# Substitutions in a nanobody against RelE

A lone tryptophan sits in a loop of this site on RelE, the toxin of a bacterial addiction module, among leucines and charged and polar residues. All structures and binding effects here come from computation, not measurement.

Target: MRLLNKKLLEKLKRKNKGNLSLVRAIDKLIKDFEDNDWENQADLKISRADADKVHSDSFYFFNINIHRTMILIEFQDNEATVVWAGTHQEYETTFKNNRNTIKRWLRSNDWI

Starting nanobody: QVQLVETGGGLVQPGGSLRLSCTASGFTFELYAMNWVRQAPGKGLEWLSGISASGYTTSYADSVKGRFTISRDNAKNTLYLQMNSLQPDDTAVYFCARRRRGGKGYGLGGLDYWGQGTQVTVSS

Folding the sequences together gives this model.
Amino acid sequence: MRLLNKKLLEKLKRKNKGNLSLVRAIDKLIKDFEDNDWENQADLKISRADADKVHSDSFYFFNINIHRTMILIEFQDNEATVVWAGTHQEYETTFKNNRNTIKRWLRSNDWI
Amino acid sequence: QVQLVETGGGLVQPGGSLRLSCTASGFTFELYAMNWVRQAPGKGLEWLSGISASGYTTSYADSVKGRFTISRDNAKNTLYLQMNSLQPDDTAVYFCARRRRGGKGYGLGGLDYWGQGTQVTVSS
């Protein structure tokens, strides 16, 4: 599956280059996306059991070590886009573990 | 302001070719799937083709498959439609349209912004 907007993940890696477990988790996430052609959420969950659908059938959080990334997945196009990546604290502050807050953030940032 | 501007329409003889362009502004073009739609005189909207944000995945309505080719240049924020073997039935206003991110399916559903269209007339 093509992974677009990877610059957000690369930026997080550069800011944390001394955290080898985070760097490896980011690299594995990218490889998992690029090496797989998932047709639906069930196929995705086989490879990435940590996939957490958070808005519609298309927006998912993934774990990168203890931190998070949000990815838009368009299964019909075999294509995904990195929407957000950050530390666990940034995740809690930005999204407050709340689906309505996630939806408002997506709308405010022109993702929906 | 999201804007989509179609150009390249005109008059062509049957069997001829045209290339339509759609220039996009006001959004991150490379992150959106794009589409072509037409409306023949007195008819409803007909979805013709779609292309993924990267340009890797394309789709076509059966009515244009093999004659029309969708493409994009993300560096130029431009969508294209190459139309070959044009017939009188291809006479229509042609629109480019942006697909809302996270929308499902092909076709007319989930198209949130449209250009004003360009006229294509196929006549002897």

Numbering is sequential along each chain, and residues are the nanobody's unless marked as the target's. Each mutant is made from, and compared with, the incumbent: the best design so far.

## Methionine in place of Gly102, glutamate in place of Gly105

What is the predicted binding outcome of these CDR3 substitutions?

Result: A large reduction. The glycine backbones hydrogen-bond to target Ser58 and Gln76, whereas the mutant cannot be placed reliably. The loop may lack room for side chains here, but neither substitution can be singled out.

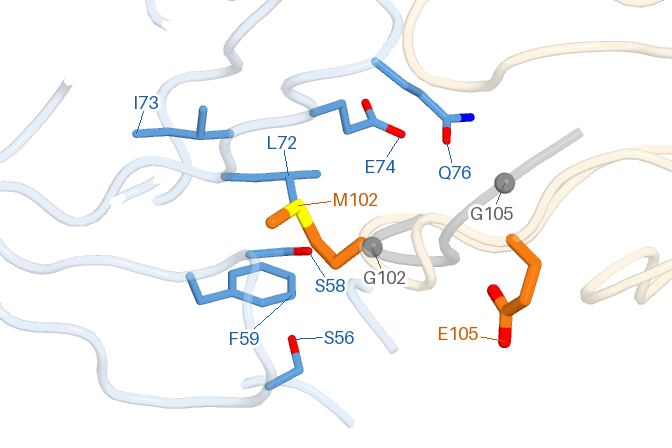
Met102 and Glu105 (orange) overlaid on the earlier pose, with old residues in gray and target residues, including Ser58 and Gln76, in blue. Only one of the repeated predictions is pictured each time, with dashes for its possible hydrogen bonds; the text counts only contacts that most of the models share.

## Arginine in place of Tyr32

How does this CDR1 mutant compare in predicted affinity?

Result: It outperforms the incumbent and replaces it. Tyrosine's hydrogen bond to the backbone of target Asp110 disappears, and arginine finds no lasting partner. However, Arg99 gains salt bridges to target Glu74 and Asp77, suggesting an indirect benefit.

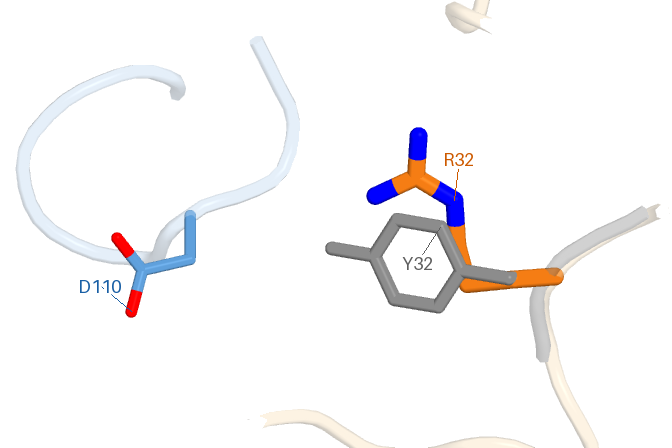
Arginine in place of Tyr32, with target Asp110.

## Glycine in place of Tyr56

With only this CDR2 difference, would predicted binding remain the same?

Result: No, it would increase, so glycine carries forward. The ring's packing against target Arg2 is lost, but Ser54 and Thr57 now hydrogen-bond to that arginine, perhaps a worthwhile exchange.

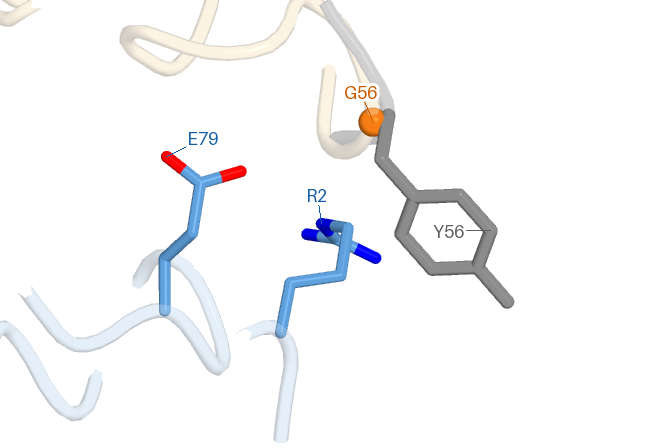
Glycine in place of Tyr56, with target Arg2 and Glu79.

## Histidine in place of Ala33

What does this CDR1 substitution do to modelled binding?

Result: It reduces it. Alanine only grazes target Asp77, while histidine hydrogen-bonds to it, so the contacts do not explain the decline.

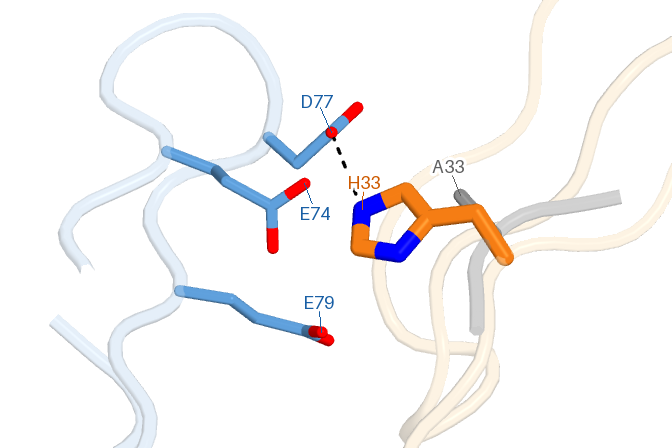
Histidine in place of Ala33, with target Glu74, Asp77 and Glu79.

## Tyrosines in place of Ser54 and Gly56

How does this CDR2 pair compare in expected affinity?

Result: It falls far short. Tyr54 still rests against target Leu4 but loses serine's hydrogen bonds to target Arg2 and Glu79. Tyr56 meets that arginine, whose bond to Thr57 disappears. Together, the rings may crowd a polar network.

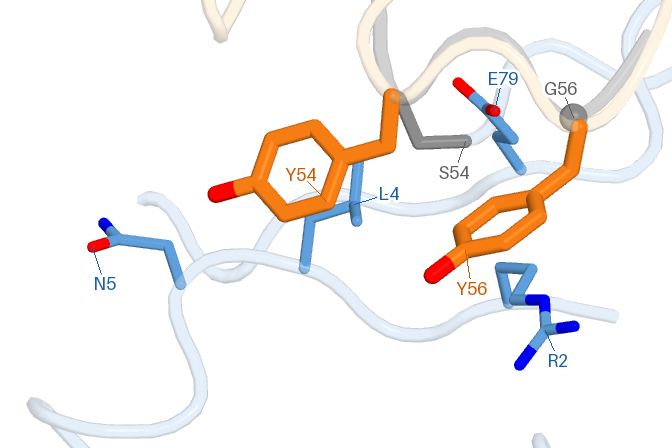
Tyrosines in place of Ser54 and Gly56, with target Arg2, Leu4 and Glu79.

## Glutamine in place of Arg101, valine in place of Gly103

Would these CDR3 substitutions leave predicted binding unchanged?

Result: No, it would increase, and both are kept. Glutamine preserves the packing against target Leu72 and Trp111 but drops arginine's hydrogen bonds to the target backbone. Valine retains glycine's backbone bond to target Gln76. Arg32 and Arg98 gain salt bridges to target Asp110, which may explain the pair's advantage.

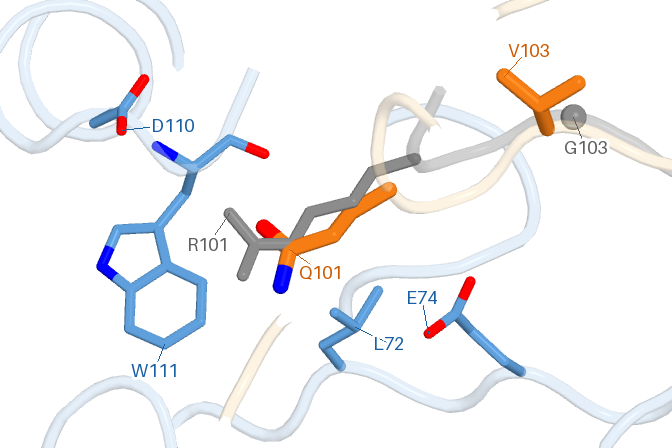
Glutamine and valine in place of Arg101 and Gly103, with target Leu72, Asp110 and Trp111.

## Isoleucine in place of Thr57

What is the computed binding outcome of this CDR2 substitution?

Result: A reduction. Both side chains lie against target Asp77, but threonine also hydrogen-bonds to that residue's backbone and to target Arg2. Its hydroxyl probably makes the difference.

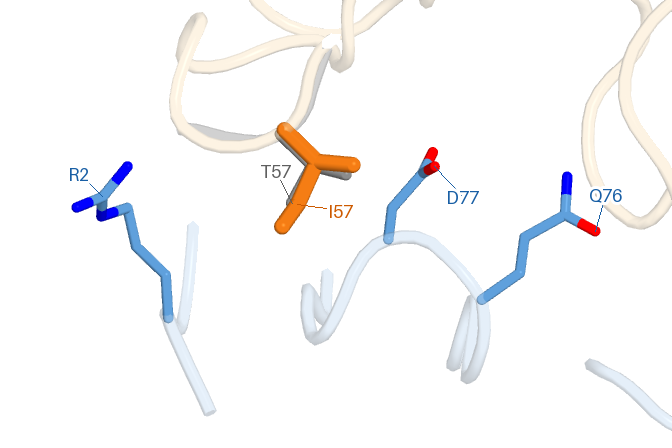
Isoleucine in place of Thr57, with target Arg2 and Asp77.

## Proline in place of Thr57, arginine in place of Tyr106

Where does this mutant stand in predicted affinity?

Result: Far below the incumbent. Proline loses threonine's hydrogen bonds, and arginine, in CDR3, loses tyrosine's hold on target Gln76 and Asp77. Backbone bonds from Ala53 and Ser54 to target Glu79 also vanish, suggesting both loops are disturbed.

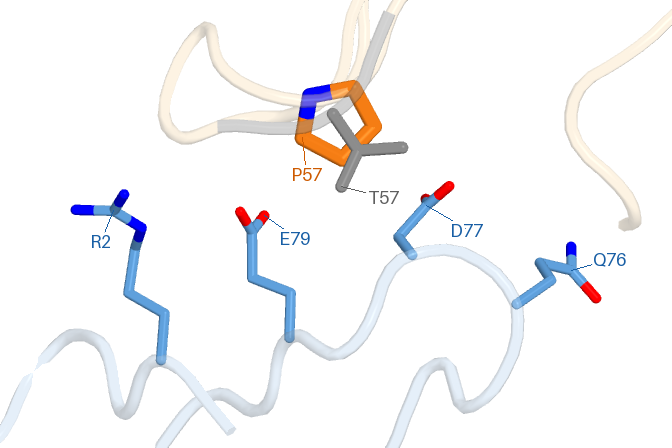
Proline in place of Thr57, with target Arg2, Asp77 and Glu79.

## Histidine in place of Ser52, asparagine in place of Arg99

Would modelled binding hold steady with this pair?

Result: No, it would drop sharply, with no dependable pose emerging. In the incumbent, CDR2's Ser52 hydrogen-bonds to target Glu79, and CDR3's Arg99 pairs with target Glu74 and Asp77. Losing either could matter.

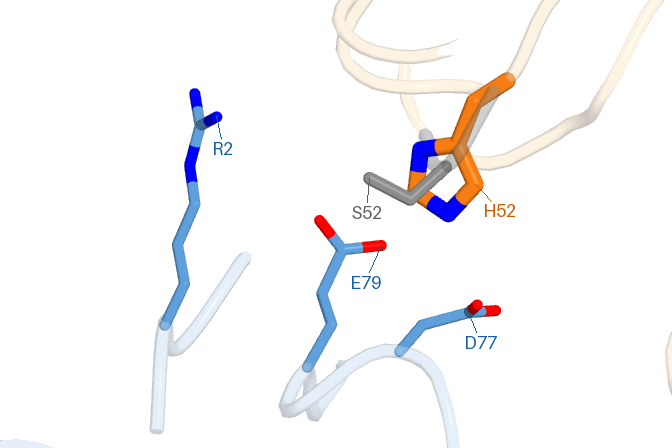
Histidine in place of Ser52, with target Asp77 and Glu79.

## Arginine in place of Tyr106

What does this substitution alone do to predicted binding?

Result: It reduces it. Tyrosine lies against target Gln76 and hydrogen-bonds to its backbone and to target Asp77. Arginine holds neither, despite its complementary charge. The steeper fall alongside Pro57 suggests that proline adds its own cost.

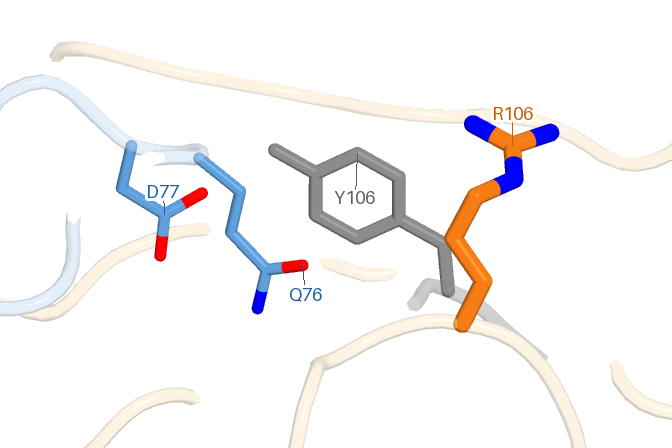
Arginine in place of Tyr106, with target Gln76 and Asp77.

## Glycine in place of Tyr106

How does glycine here compare in expected affinity?

Result: It falls short. Tyrosine's contacts vanish and, as with arginine, so does Val103's backbone bond to target Gln76. The ring may brace the surrounding loop.

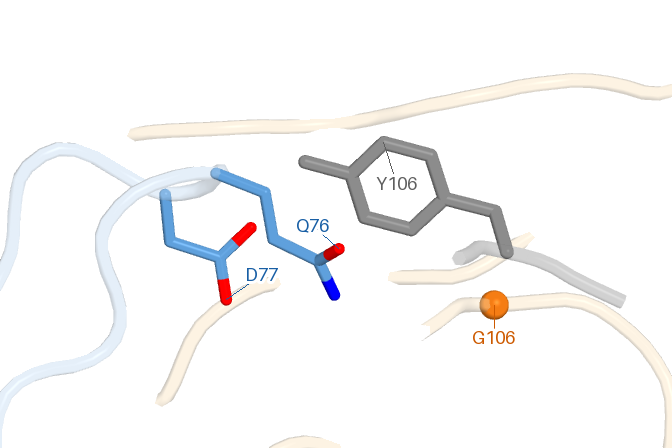
Glycine in place of Tyr106, with target Gln76 and Asp77.

## Isoleucine in place of Ser52

If this were the only difference, would predicted binding stay the same?

Result: No, it would decrease greatly. Isoleucine still touches target Asp77, but the hydrogen bonds from positions 52 and 53 to target Glu79 are lost. A branched, nonpolar group seems poorly suited beside these carboxylates.

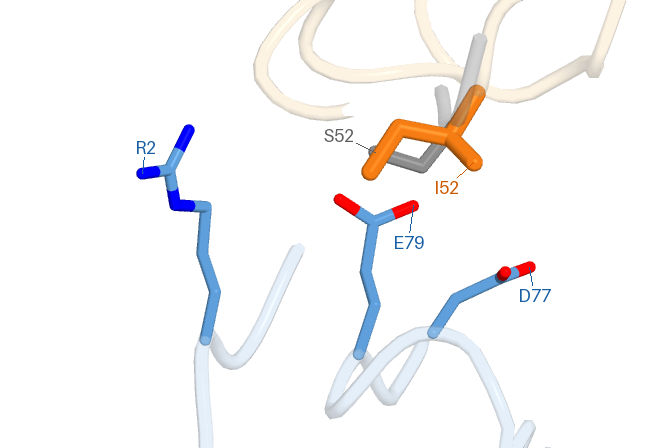
Isoleucine in place of Ser52, with target Asp77 and Glu79.

## Asparagine in place of Arg32

What is the modelled binding outcome of this CDR1 substitution?

Result: A reduction. Arginine's salt bridge and hydrogen bond to target Asp110 both go. Asparagine is neutral and probably too short to reach.

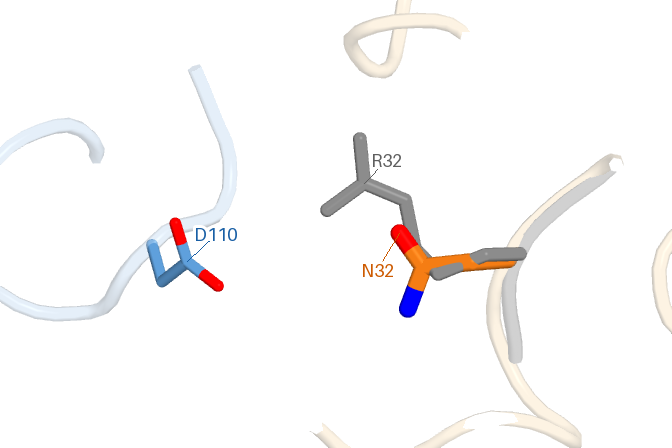
Asparagine in place of Arg32, with target Asp110.

## Lysine in place of Ser52

How does this mutant's predicted affinity compare?

Result: It falls far short. Serine fits against target Asp77 and Glu79, whereas the lysine mutant has no reliable placement. Size may matter more here than complementary charge.

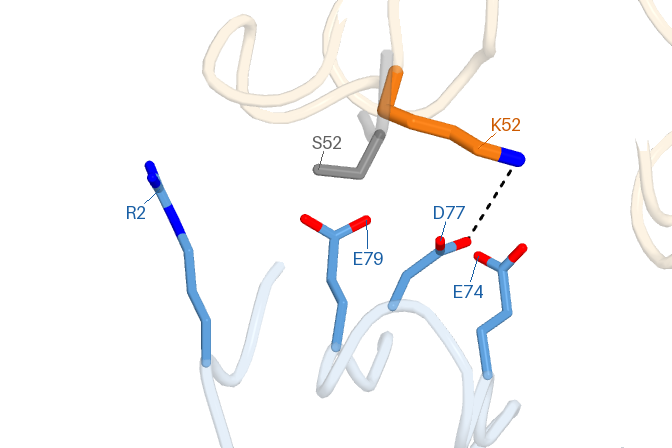
Lysine in place of Ser52, with target Asp77 and Glu79.

## Serine in place of Arg99

Would this substitution alone leave computed binding unchanged?

Result: No, it would decrease. The salt bridges to target Glu74 and Asp77 disappear, and serine forms nothing lasting instead. These acids appear to favor a long, positive partner.

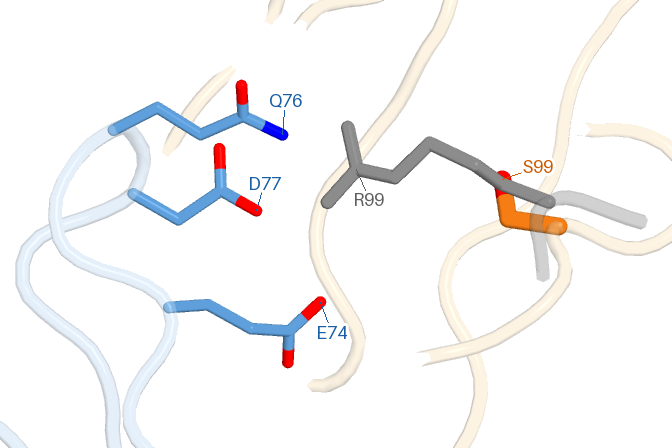
Serine in place of Arg99, with target Glu74 and Asp77.

## Histidine in place of Gly105

What is the predicted binding outcome of this CDR3 substitution?

Result: A reduction. Glycine's backbone bond to target Gln76 is lost, and neighboring Tyr106 also releases that residue. The loop may need glycine's flexibility.

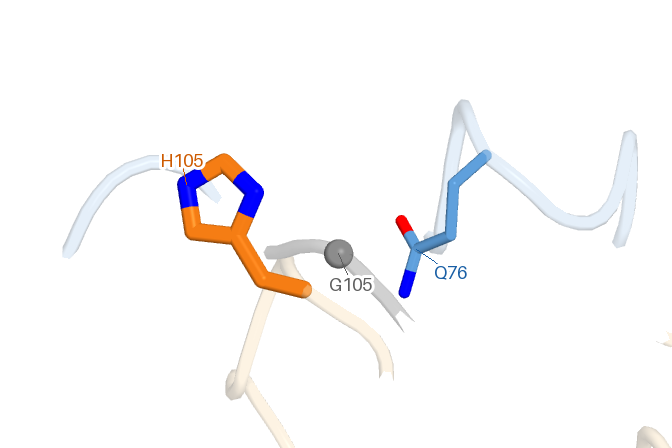
Histidine in place of Gly105, with target Gln76.

## Glutamate in place of Thr57, asparagine in place of Lys104

How does this pair compare in modelled affinity?

Result: It trails the incumbent by a wide margin. Glutamate loses threonine's hydrogen bonds, while asparagine, in CDR3, gives up lysine's salt bridge to target Asp57 and merely brushes target Gln76. Their costs cannot be separated.

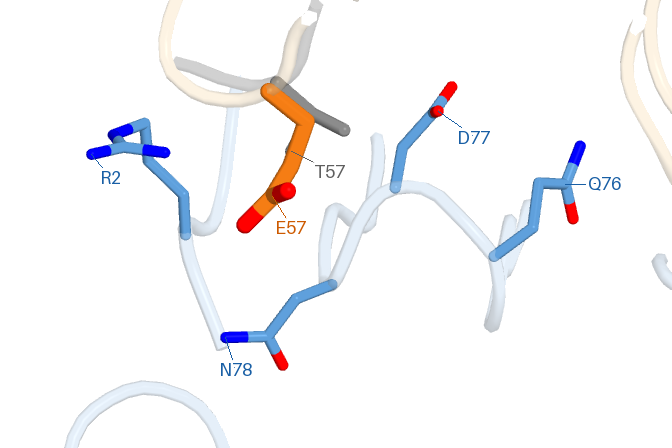
Glutamate in place of Thr57, with target Arg2 and Asp77.

## Tyrosine in place of Gly56

If this were the only difference, would predicted binding remain the same?

Result: Yes, roughly, and the incumbent stays. Glycine scarcely meets target Arg2, while tyrosine leans on it, possibly offsetting the loss of that arginine's bonds to Ser54 and Thr57. Glycine's earlier advantage thus seems to depend on context. Tyr54 also becomes the likelier burden in the double-tyrosine mutant, although the backgrounds differ.

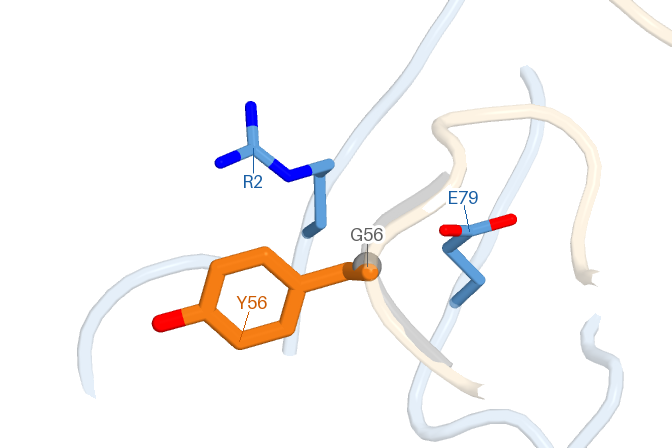
Tyrosine in place of Gly56, with target Arg2 and Glu79.

## What the target asks of a binder

The best design carries arginine in place of Tyr32, glycine in place of Tyr56, glutamine in place of Arg101 and valine in place of Gly103. It is predicted to bind far better than the start, with a confidently modelled interface.

Final nanobody: QVQLVETGGGLVQPGGSLRLSCTASGFTFELRAMNWVRQAPGKGLEWLSGISASGGTTSYADSVKGRFTISRDNAKNTLYLQMNSLQPDDTAVYFCARRRQGVKGYGLGGLDYWGQGTQVTVSS

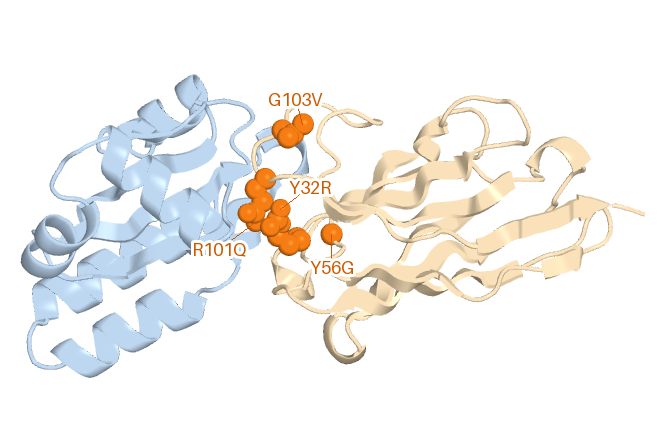
The final complex, with the target pale blue, the nanobody pale orange and substituted side chains as orange spheres.

The predictions favor long, positive side chains that reach the target's acids: Arg32 and Arg98 for target Asp110, Arg99 for target Glu74 and Asp77, and Lys104 for target Asp57. In CDR2, they favor small hydroxyl-bearing residues at 52, 54 and 57, hydrogen-bonding around target Arg2, Asp77 and Glu79. In CDR3, flexible Gly105 and aromatic Tyr106 hold target Gln76, while Gln101 covers target Leu72 and Trp111.

They disfavor bulk at 52, 105 and probably 54, histidine at 33, and removing the hydroxyl at 57 or the ring at 106. Positive charge appears useful only where it fits, since both Lys52 and Arg106 lower predicted binding despite the acids nearby.